The target is the regulatory protein RecX from an Alphaproteobacteria bacterium.

Target sequence: MDQDSPPKPKVKRKTPKKLSESYLRNSALYYLQRHPTSVSHFLEVMGRKMKRSARAHEGQDVDAFMAFVREKLVPEFERAGFLNDALYAKALTGSLQRKGLPKRAIAMKLAAKGVAADETQLAEQDDYEAARLFAKRKRLGPFATRAREPQKDLAALARAGFSYDVCQRVLKGEN

Starting nanobody, numbered sequentially along its chain: DVQLVESGGGLVQPGGSLRLSCAASESIFRSRLLAWYRQGPGEQRELVAVINRAGNTLYADSVKGRFTISRDNAKNMVYLLMSNLRPEDTAVYYCNRIGADPWGQGTQVTVSS

Modelled complex:
Amino acid sequence: MDQDSPPKPKVKRKTPKKLSESYLRNSALYYLQRHPTSVSHFLEVMGRKMKRSARAHEGQDVDAFMAFVREKLVPEFERAGFLNDALYAKALTGSLQRKGLPKRAIAMKLAAKGVAADETQLAEQDDYEAARLFAKRKRLGPFATRAREPQKDLAALARAGFSYDVCQRVLKGEN
Amino acid sequence: DVQLVESGGGLVQPGGSLRLSCAASESIFRSRLLAWYRQGPGEQRELVAVINRAGNTLYADSVKGRFTISRDNAKNMVYLLMSNLRPEDTAVYYCNRIGADPWGQGTQVTVSS
């Protein structure tokens, strides 16, 4: 399109709804349907929703609604089992272990979600075996199904957080 | 192939009981949360009960202690057992995966003396 001036596109964003306790409860459940989450991350998500509503509709008491979420919804969801940081951390750790992430990377990802990894669950992990699982899942090194550049395989393992020694051991395909 | 079929509604007297059923396609039933909603005449749909895959439940205050949501994972069925029904429970009841399209046709519950 090479006109004198291109037309400005219209912004077609959904206008956020005004806040209410009912809206926040429904929105919270809608989010939880799609995502297991920690309490900390849940509060961040709800906070972003409130900020968007406040920008679209002036005069709302955002602090009072955030207090409602923190002091009423979170305890209610915890009592009902819809939020549980310990179970979330355990499930996420297991999922990351099945993907073959090293212990340090797992701990960092959990910390980013506002939870700590179960130390017992991590203590039994061998990072060499984790790297083998990662390579198998990504079809790297001895697990490749087609010809590959060795430097790309090494880079993939390094980006996942494995030490150089572990990367080299896995890619050599020691039987 | 998203299918939701609610059934079990009817006319009951106050204090009576009904059990609603929802047959859902496997794709819907795999949702983390499944719920019952209801919509009275001229009203917006409101959440009644929620159940997760582990069987944990949450209820609206207006039905707590009277309604029980349950699920049968082998049959891809969700149930709502309604006890001690009141006229204000009169509504079309829907099952859903937390407010997502599509909705079923619902099943009518009428509580009248």

All structures and binding effects here are computed predictions, and none was measured.

What do I98T, G99P and D101G, in CDR3, do to complex formation?

Prediction: Complex formation is disfavoured, and no reliable pose emerges. The binder's Ile98 rests on the target's Leu29, Tyr30 and Gln33, while its Gly99 and Asp101 make no lasting contact. Smaller, polar threonine may cover that patch poorly, and proline may constrain the loop.

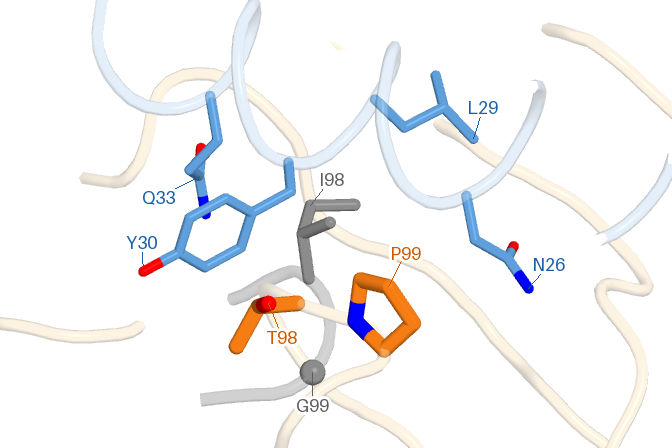
I98T and G99P near target Asn26, Leu29, Tyr30 and Gln33, with old side chains gray, new ones orange and target residues blue. The close-ups each come from a single predicted structure, whose polar contacts are dashed; the text counts only contacts that most of the models share.

Were the binder to carry L33V in CDR1 and N56Q and T57I in CDR2, how would it fare?

Prediction: Likely far worse than the parent, with no dependable pose. The parent's Leu33 lies against target Gln33 and Phe82, which shorter valine may struggle to reach. Its Asn56 meets target Ala80, and its Thr57 only grazes the surface.

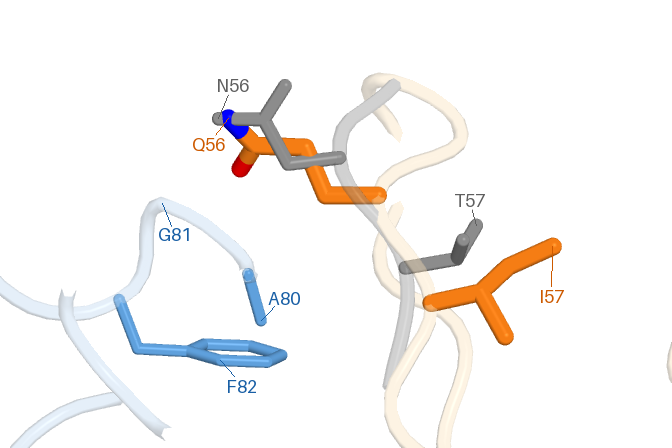
N56Q and T57I beside target Ala80, Gly81 and Phe82.

Would N52G and L58D in CDR2, with I98L, hurt how this binder sticks?

Prediction: Yes, badly, and the pose becomes uncertain. The binder's Leu58 sits against target Glu76, Phe77 and Phe82. Aspartate would bring negative charge beside aromatic rings and another acid, a plausible cost, though the other substitutions may contribute.

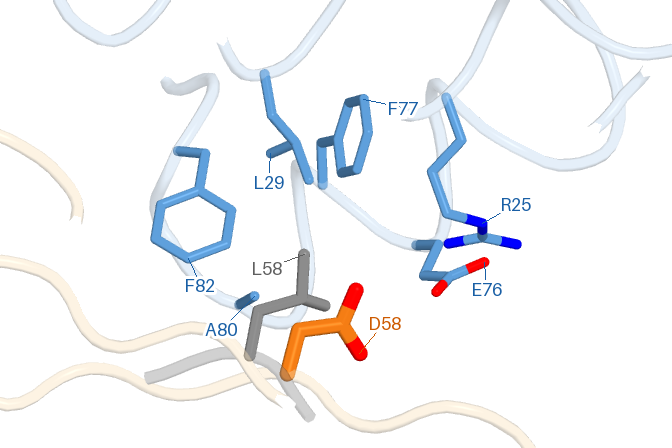
L58D near target Glu76, Phe77 and Phe82.

Does a design with F29Y in CDR1, G99W and A100E retain, exceed or fall short of the parent's binding?

Prediction: It far exceeds it and becomes the parent. Where the binder's Gly99 made no lasting contact, Trp99 packs against and hydrogen-bonds to target Asn26. Its Ala100 only brushed target Arg34, whereas Glu100 forms a salt bridge there, hydrogen-bonds to target Gln33 and leans on Tyr30. Binder position 29 still has no stable contact, so the CDR3 pair probably explains the gain.

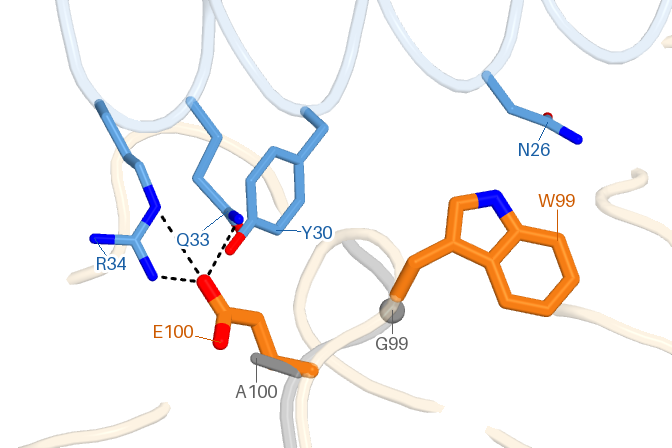
A100E and G99W with target Asn26, Tyr30, Gln33 and Arg34.

How do S31D and L33F in CDR1, with N56D, affect complex formation?

Prediction: It is disfavoured. The binder's Asp31 loses the hydrogen bond Ser31 made to target Gln33. Its Phe33 keeps most of leucine's contacts but loses target Leu29, and its Asp56 keeps target Ala80 but loses Phe82. A new bond from binder Arg32 to the target backbone apparently cannot compensate.

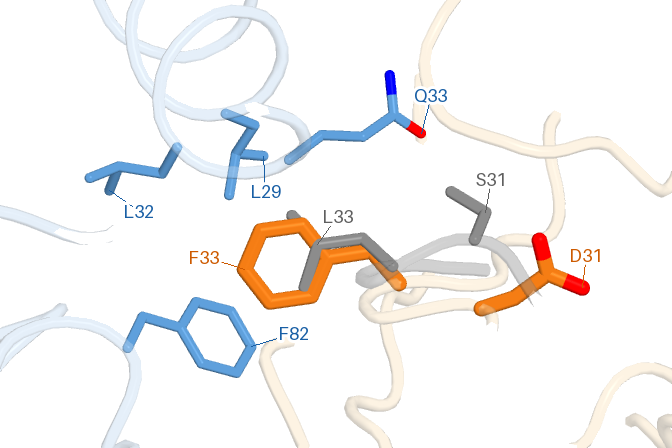
L33F and S31D near target Leu29, Leu32, Gln33 and Phe82.

How would a design carrying L33I, N52T and I98S compare with the parent?

Prediction: Likely far worse, without a trustworthy pose. In the parent, Leu33 and Asn52 both touch target Phe82, and Ile98 covers target Leu29, Tyr30 and Gln33. Serine removes most of that cover, while branching near the backbone may fit poorly at binder positions 33 and 52.

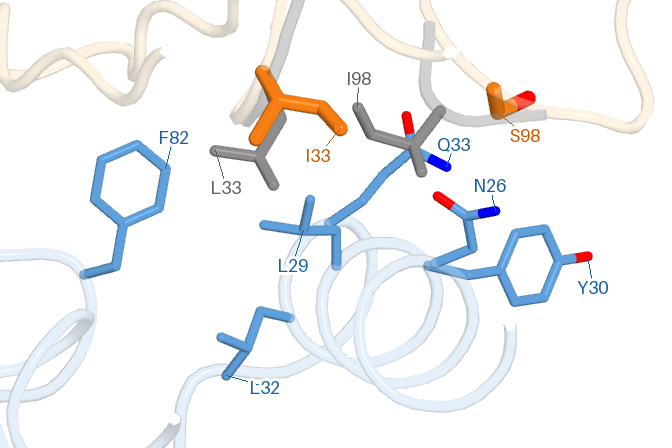
L33I and I98S, overlaid on the parent's pose, near target Leu29, Tyr30, Gln33 and Phe82.

Would L58M, I98R and W99S weaken binding?

Prediction: Yes, and the pose shifts. The binder's Met58 keeps the target's aromatic patch, but its Arg98 only skims target Gln33, giving up isoleucine's packing and backbone hydrogen bond. Its Ser99 touches target Arg34 instead of Asn26. The lost CDR3 packing is the likeliest cause.

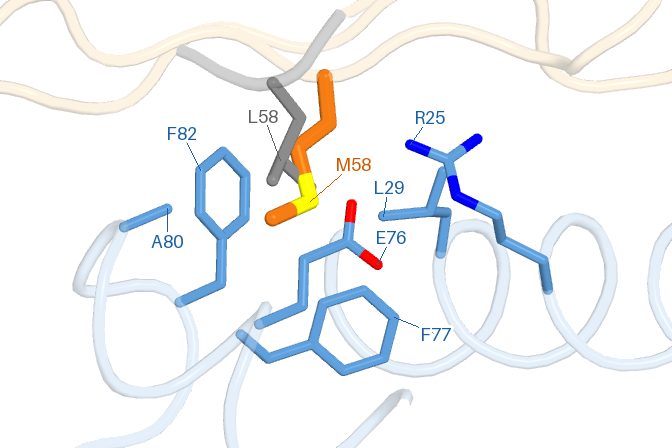
L58M beside target Leu29, Glu76, Phe77 and Phe82.

With G55S, N56G and L58I, all in CDR2, does binding hold, rise or fall?

Prediction: It rises, and this design becomes the parent. The binder's Ile58 keeps target Glu76, Phe77 and Phe82 while trading Ala80 for Leu29. Its Gly56 gives up most of asparagine's packing, and its Ser55 makes no stable contact. Binder Asn52 gains a hydrogen bond to the backbone of target Gly81, so the loop may seat better as a whole.

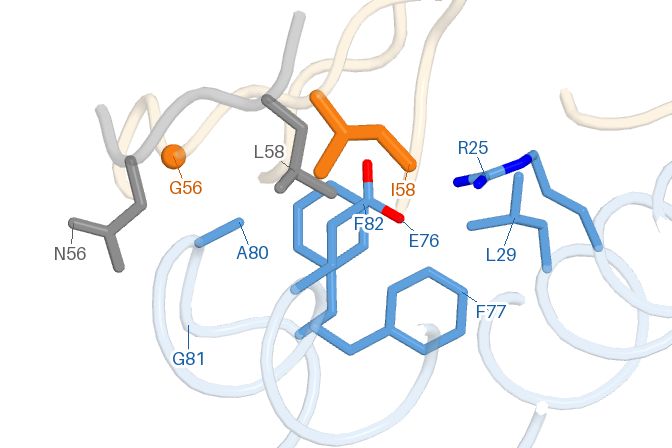
L58I and N56G near target Leu29, Phe77, Ala80, Gly81 and Phe82.

What happens to complex formation with S31E, Y59R in CDR2 and E100V?

Prediction: It is disfavoured. The binder's Val100 cannot replace glutamate's salt bridge to target Arg34 or its hydrogen bond to Gln33. Its Glu31 also loses serine's bond to that glutamine. Binder position 59 remains marginal, so the missing polar contacts probably matter most.

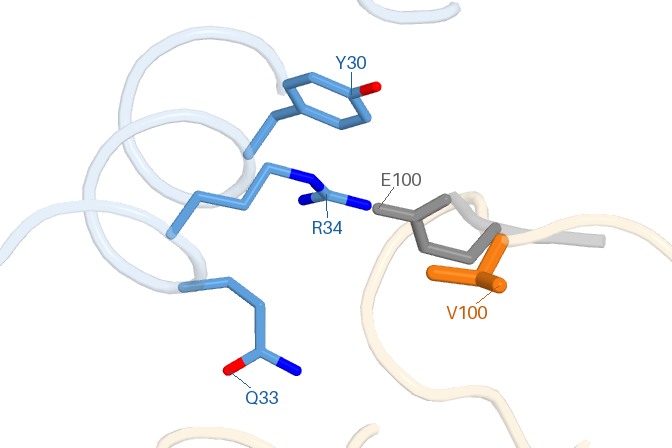
E100V beside target Tyr30, Gln33 and Arg34.

Were the binder to carry S31L, V50L in CDR2 and W99T, how would it fare?

Prediction: Likely far worse, with no reliable pose. Leucine cannot reproduce the bond from binder Ser31 to target Gln33, and threonine is much smaller than the Trp99 that spans target Pro6 and Asn26. Enlarging binder Val50 may also crowd target Phe82.

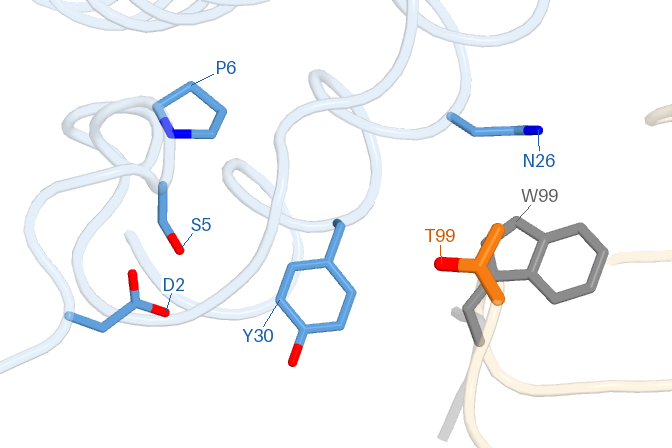
W99T near target Pro6, Asn26 and Tyr30.

Would V50R, I58N and D101G hurt binding?

Prediction: Yes, severely, leaving the pose unresolved. The parent's Val50 and Ile58 both press on target Phe82, where charged or polar replacements probably pack poorly. Glycine also removes the salt bridge that binder Asp101 now makes with target Lys8.

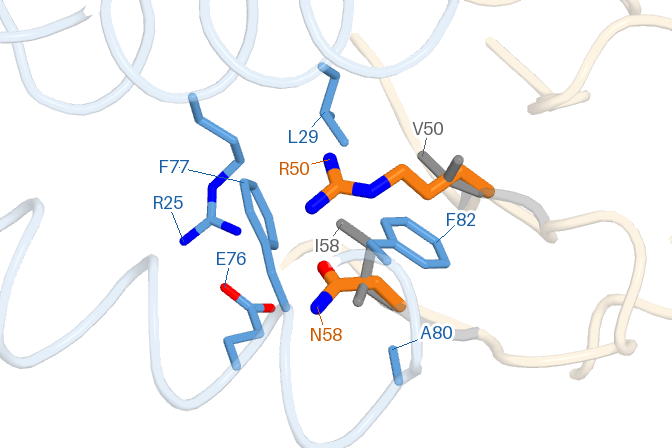
I58N and V50R, overlaid on the parent's pose, near target Leu29, Phe77 and Phe82.

Does a design with G56S, I98L and D101S match, surpass or trail the parent's binding?

Prediction: It trails far behind, with no convincing pose. The binder's Gly56 only grazes the target, and its Ser101 cannot form the salt bridge to target Lys8. Leucine preserves the hydrophobicity of binder Ile98, so shape may matter against target Leu29 and Tyr30, though this substitution is never tested alone.

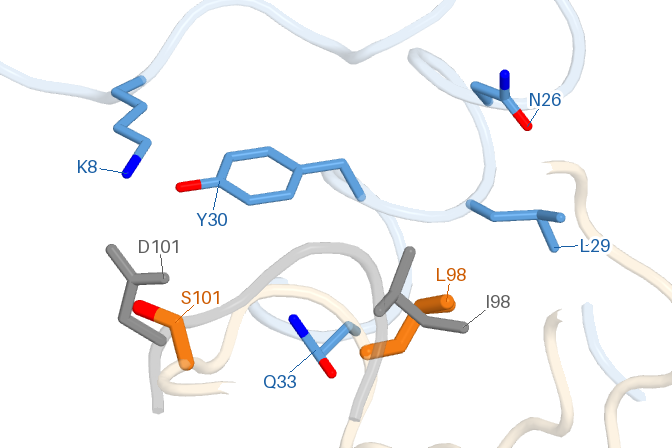
I98L and D101S, overlaid on the parent's pose, near target Lys8, Leu29, Tyr30 and Gln33.

How does complex formation respond to R32Y in CDR1, V50E and I58E?

Prediction: It is strongly disfavoured, and no dependable pose appears. The parent's Arg32 hydrogen-bonds to the backbone of target Gln33 and lies against Pro36, which tyrosine may not reproduce. The glutamates would put charge on the target's Phe82 patch, near acidic Glu76.

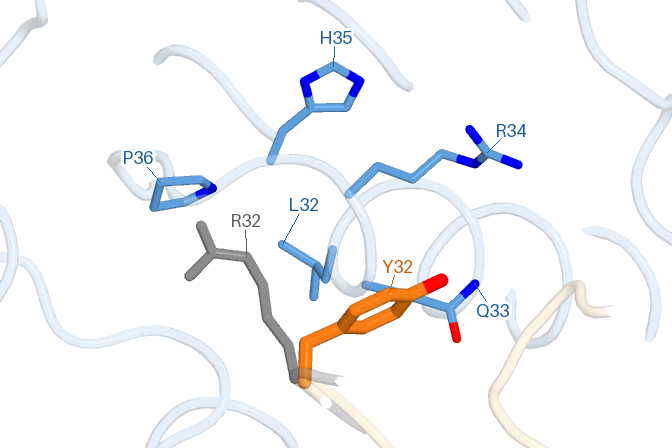
R32Y, overlaid on the parent's pose, near target Gln33 and Pro36.

How would S31Q, R32S and L33P, all in CDR1, fare against the parent?

Prediction: Likely worse. The binder's Gln31 and Ser32 make no lasting contact, so both their hydrogen bonds to target Gln33 disappear. Its Pro33 keeps target Gln33 and Phe82 but loses Leu29, suggesting a looser hold on this helix.

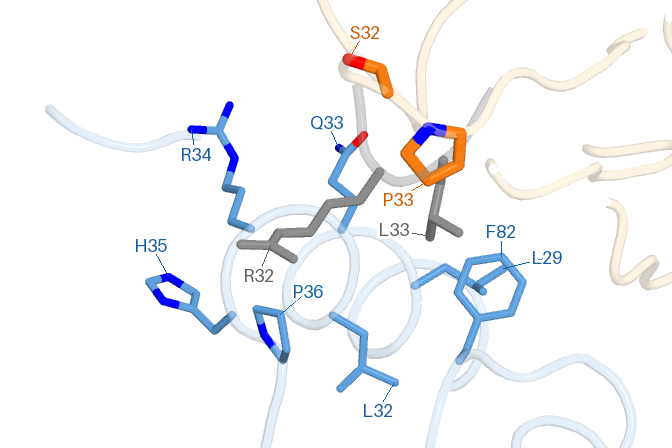
L33P and R32S near target Leu29, Gln33, Pro36 and Phe82.

Would R32S, with G56R and Y59H, impair binding?

Prediction: Yes. Here the binder's Ser32 bonds to the backbone of target Gln33, but lacks arginine's packing on Gln33 and Pro36. Its Arg56 gains target Ala80 and a bond to the Arg79 backbone, while its Asn52 loses the bond to target Gly81. Binder His59 remains peripheral. The new contacts apparently do not offset the losses.

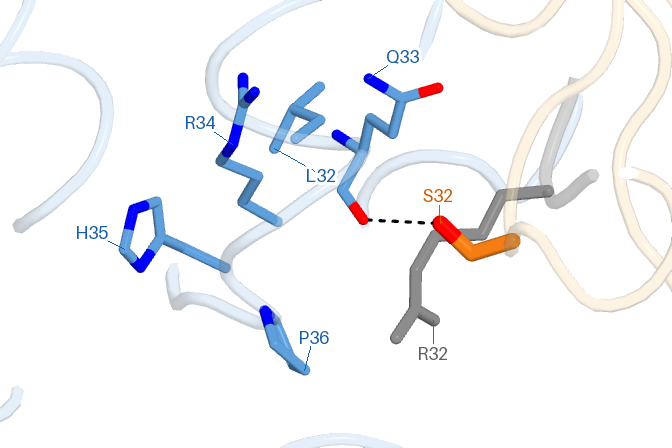
R32S beside target Gln33 and Pro36.

Do T57V, Y59R and D101Y preserve, raise or lower the parent's binding?

Prediction: They roughly preserve it, and the parent stays. Binder positions 57 and 59 only skim the target, before and after. Its Tyr101 loses the salt bridge to target Lys8, suggesting that this pairing is dispensable.

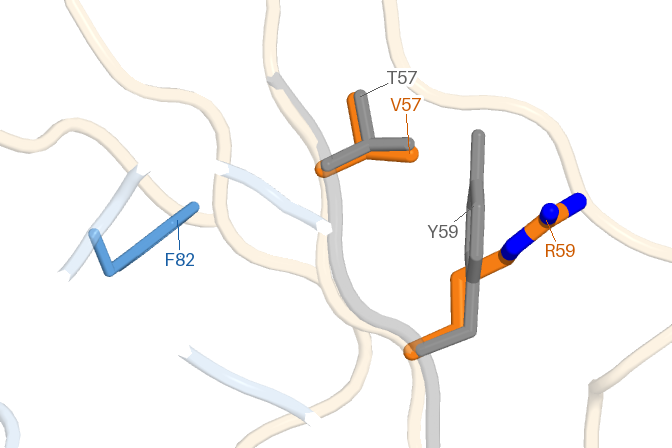
T57V and Y59R with target Phe82.

What do L33F, with R97D and E100Y in CDR3, do to complex formation?

Prediction: They disfavour it. The binder's Phe33 adds target Leu32 and a backbone hydrogen bond to Gln33, and its Asp97 bonds to that same glutamine, which arginine only brushed. However, binder Ser31 and Ile98 lose their bonds there, and Tyr100 loses both of glutamate's polar contacts. The missing salt bridge to target Arg34 may contribute.

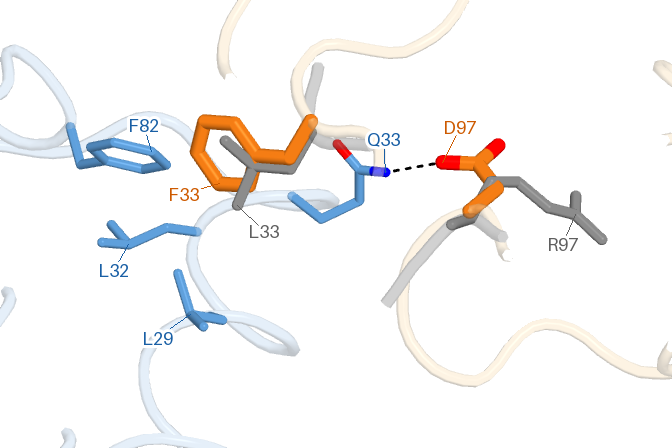
L33F and R97D near target Leu29, Leu32, Gln33 and Phe82.

The best design overall carries F29Y, G55S, N56G, L58I, G99W and A100E. It is predicted to bind far better than the starting nanobody, with a confidently modelled interface.

Final sequence: DVQLVESGGGLVQPGGSLRLSCAASESIYRSRLLAWYRQGPGEQRELVAVINRASGTIYADSVKGRFTISRDNAKNMVYLLMSNLRPEDTAVYYCNRIWEDPWGQGTQVTVSS

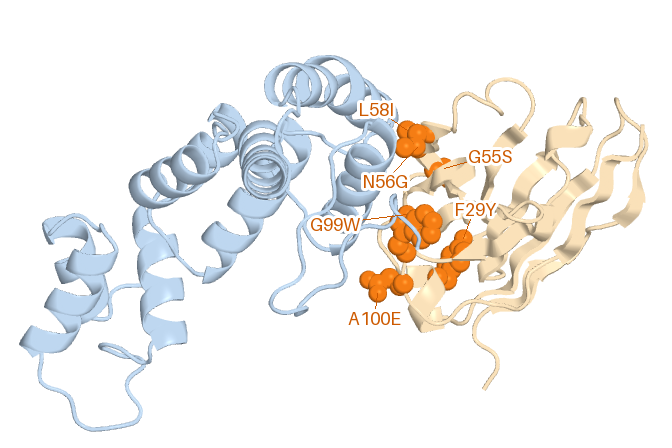
The final complex, with the target pale blue, the binder pale orange and side chains that differ from the start as orange spheres.

The predictions favour hydrophobic cover for the target's Leu29, Tyr30, Phe77 and Phe82, supplied by binder Leu33, Val50, Ile58 and Ile98. Around target Gln33 and Pro36, they favour the binder's small hydrogen-bonding Ser31 and long Arg32. Binder Trp99 provides a broad ring against target Pro6 and Asn26, and Glu100 provides an acid for target Arg34. In CDR2, Asn52 bonds to the backbone of target Gly81 in a loop with glycine at 56. Binder positions 57, 59 and 101 look more tolerant.

Because substitutions came in groups, these individual roles are inferences. Still, the predictions argue against charged or strongly polar residues at binder positions 50 and 58, against shrinking Trp99 or removing the charge of Glu100, and against assuming that a similar hydrophobic side chain can stand in for Leu33, Val50 or Ile98.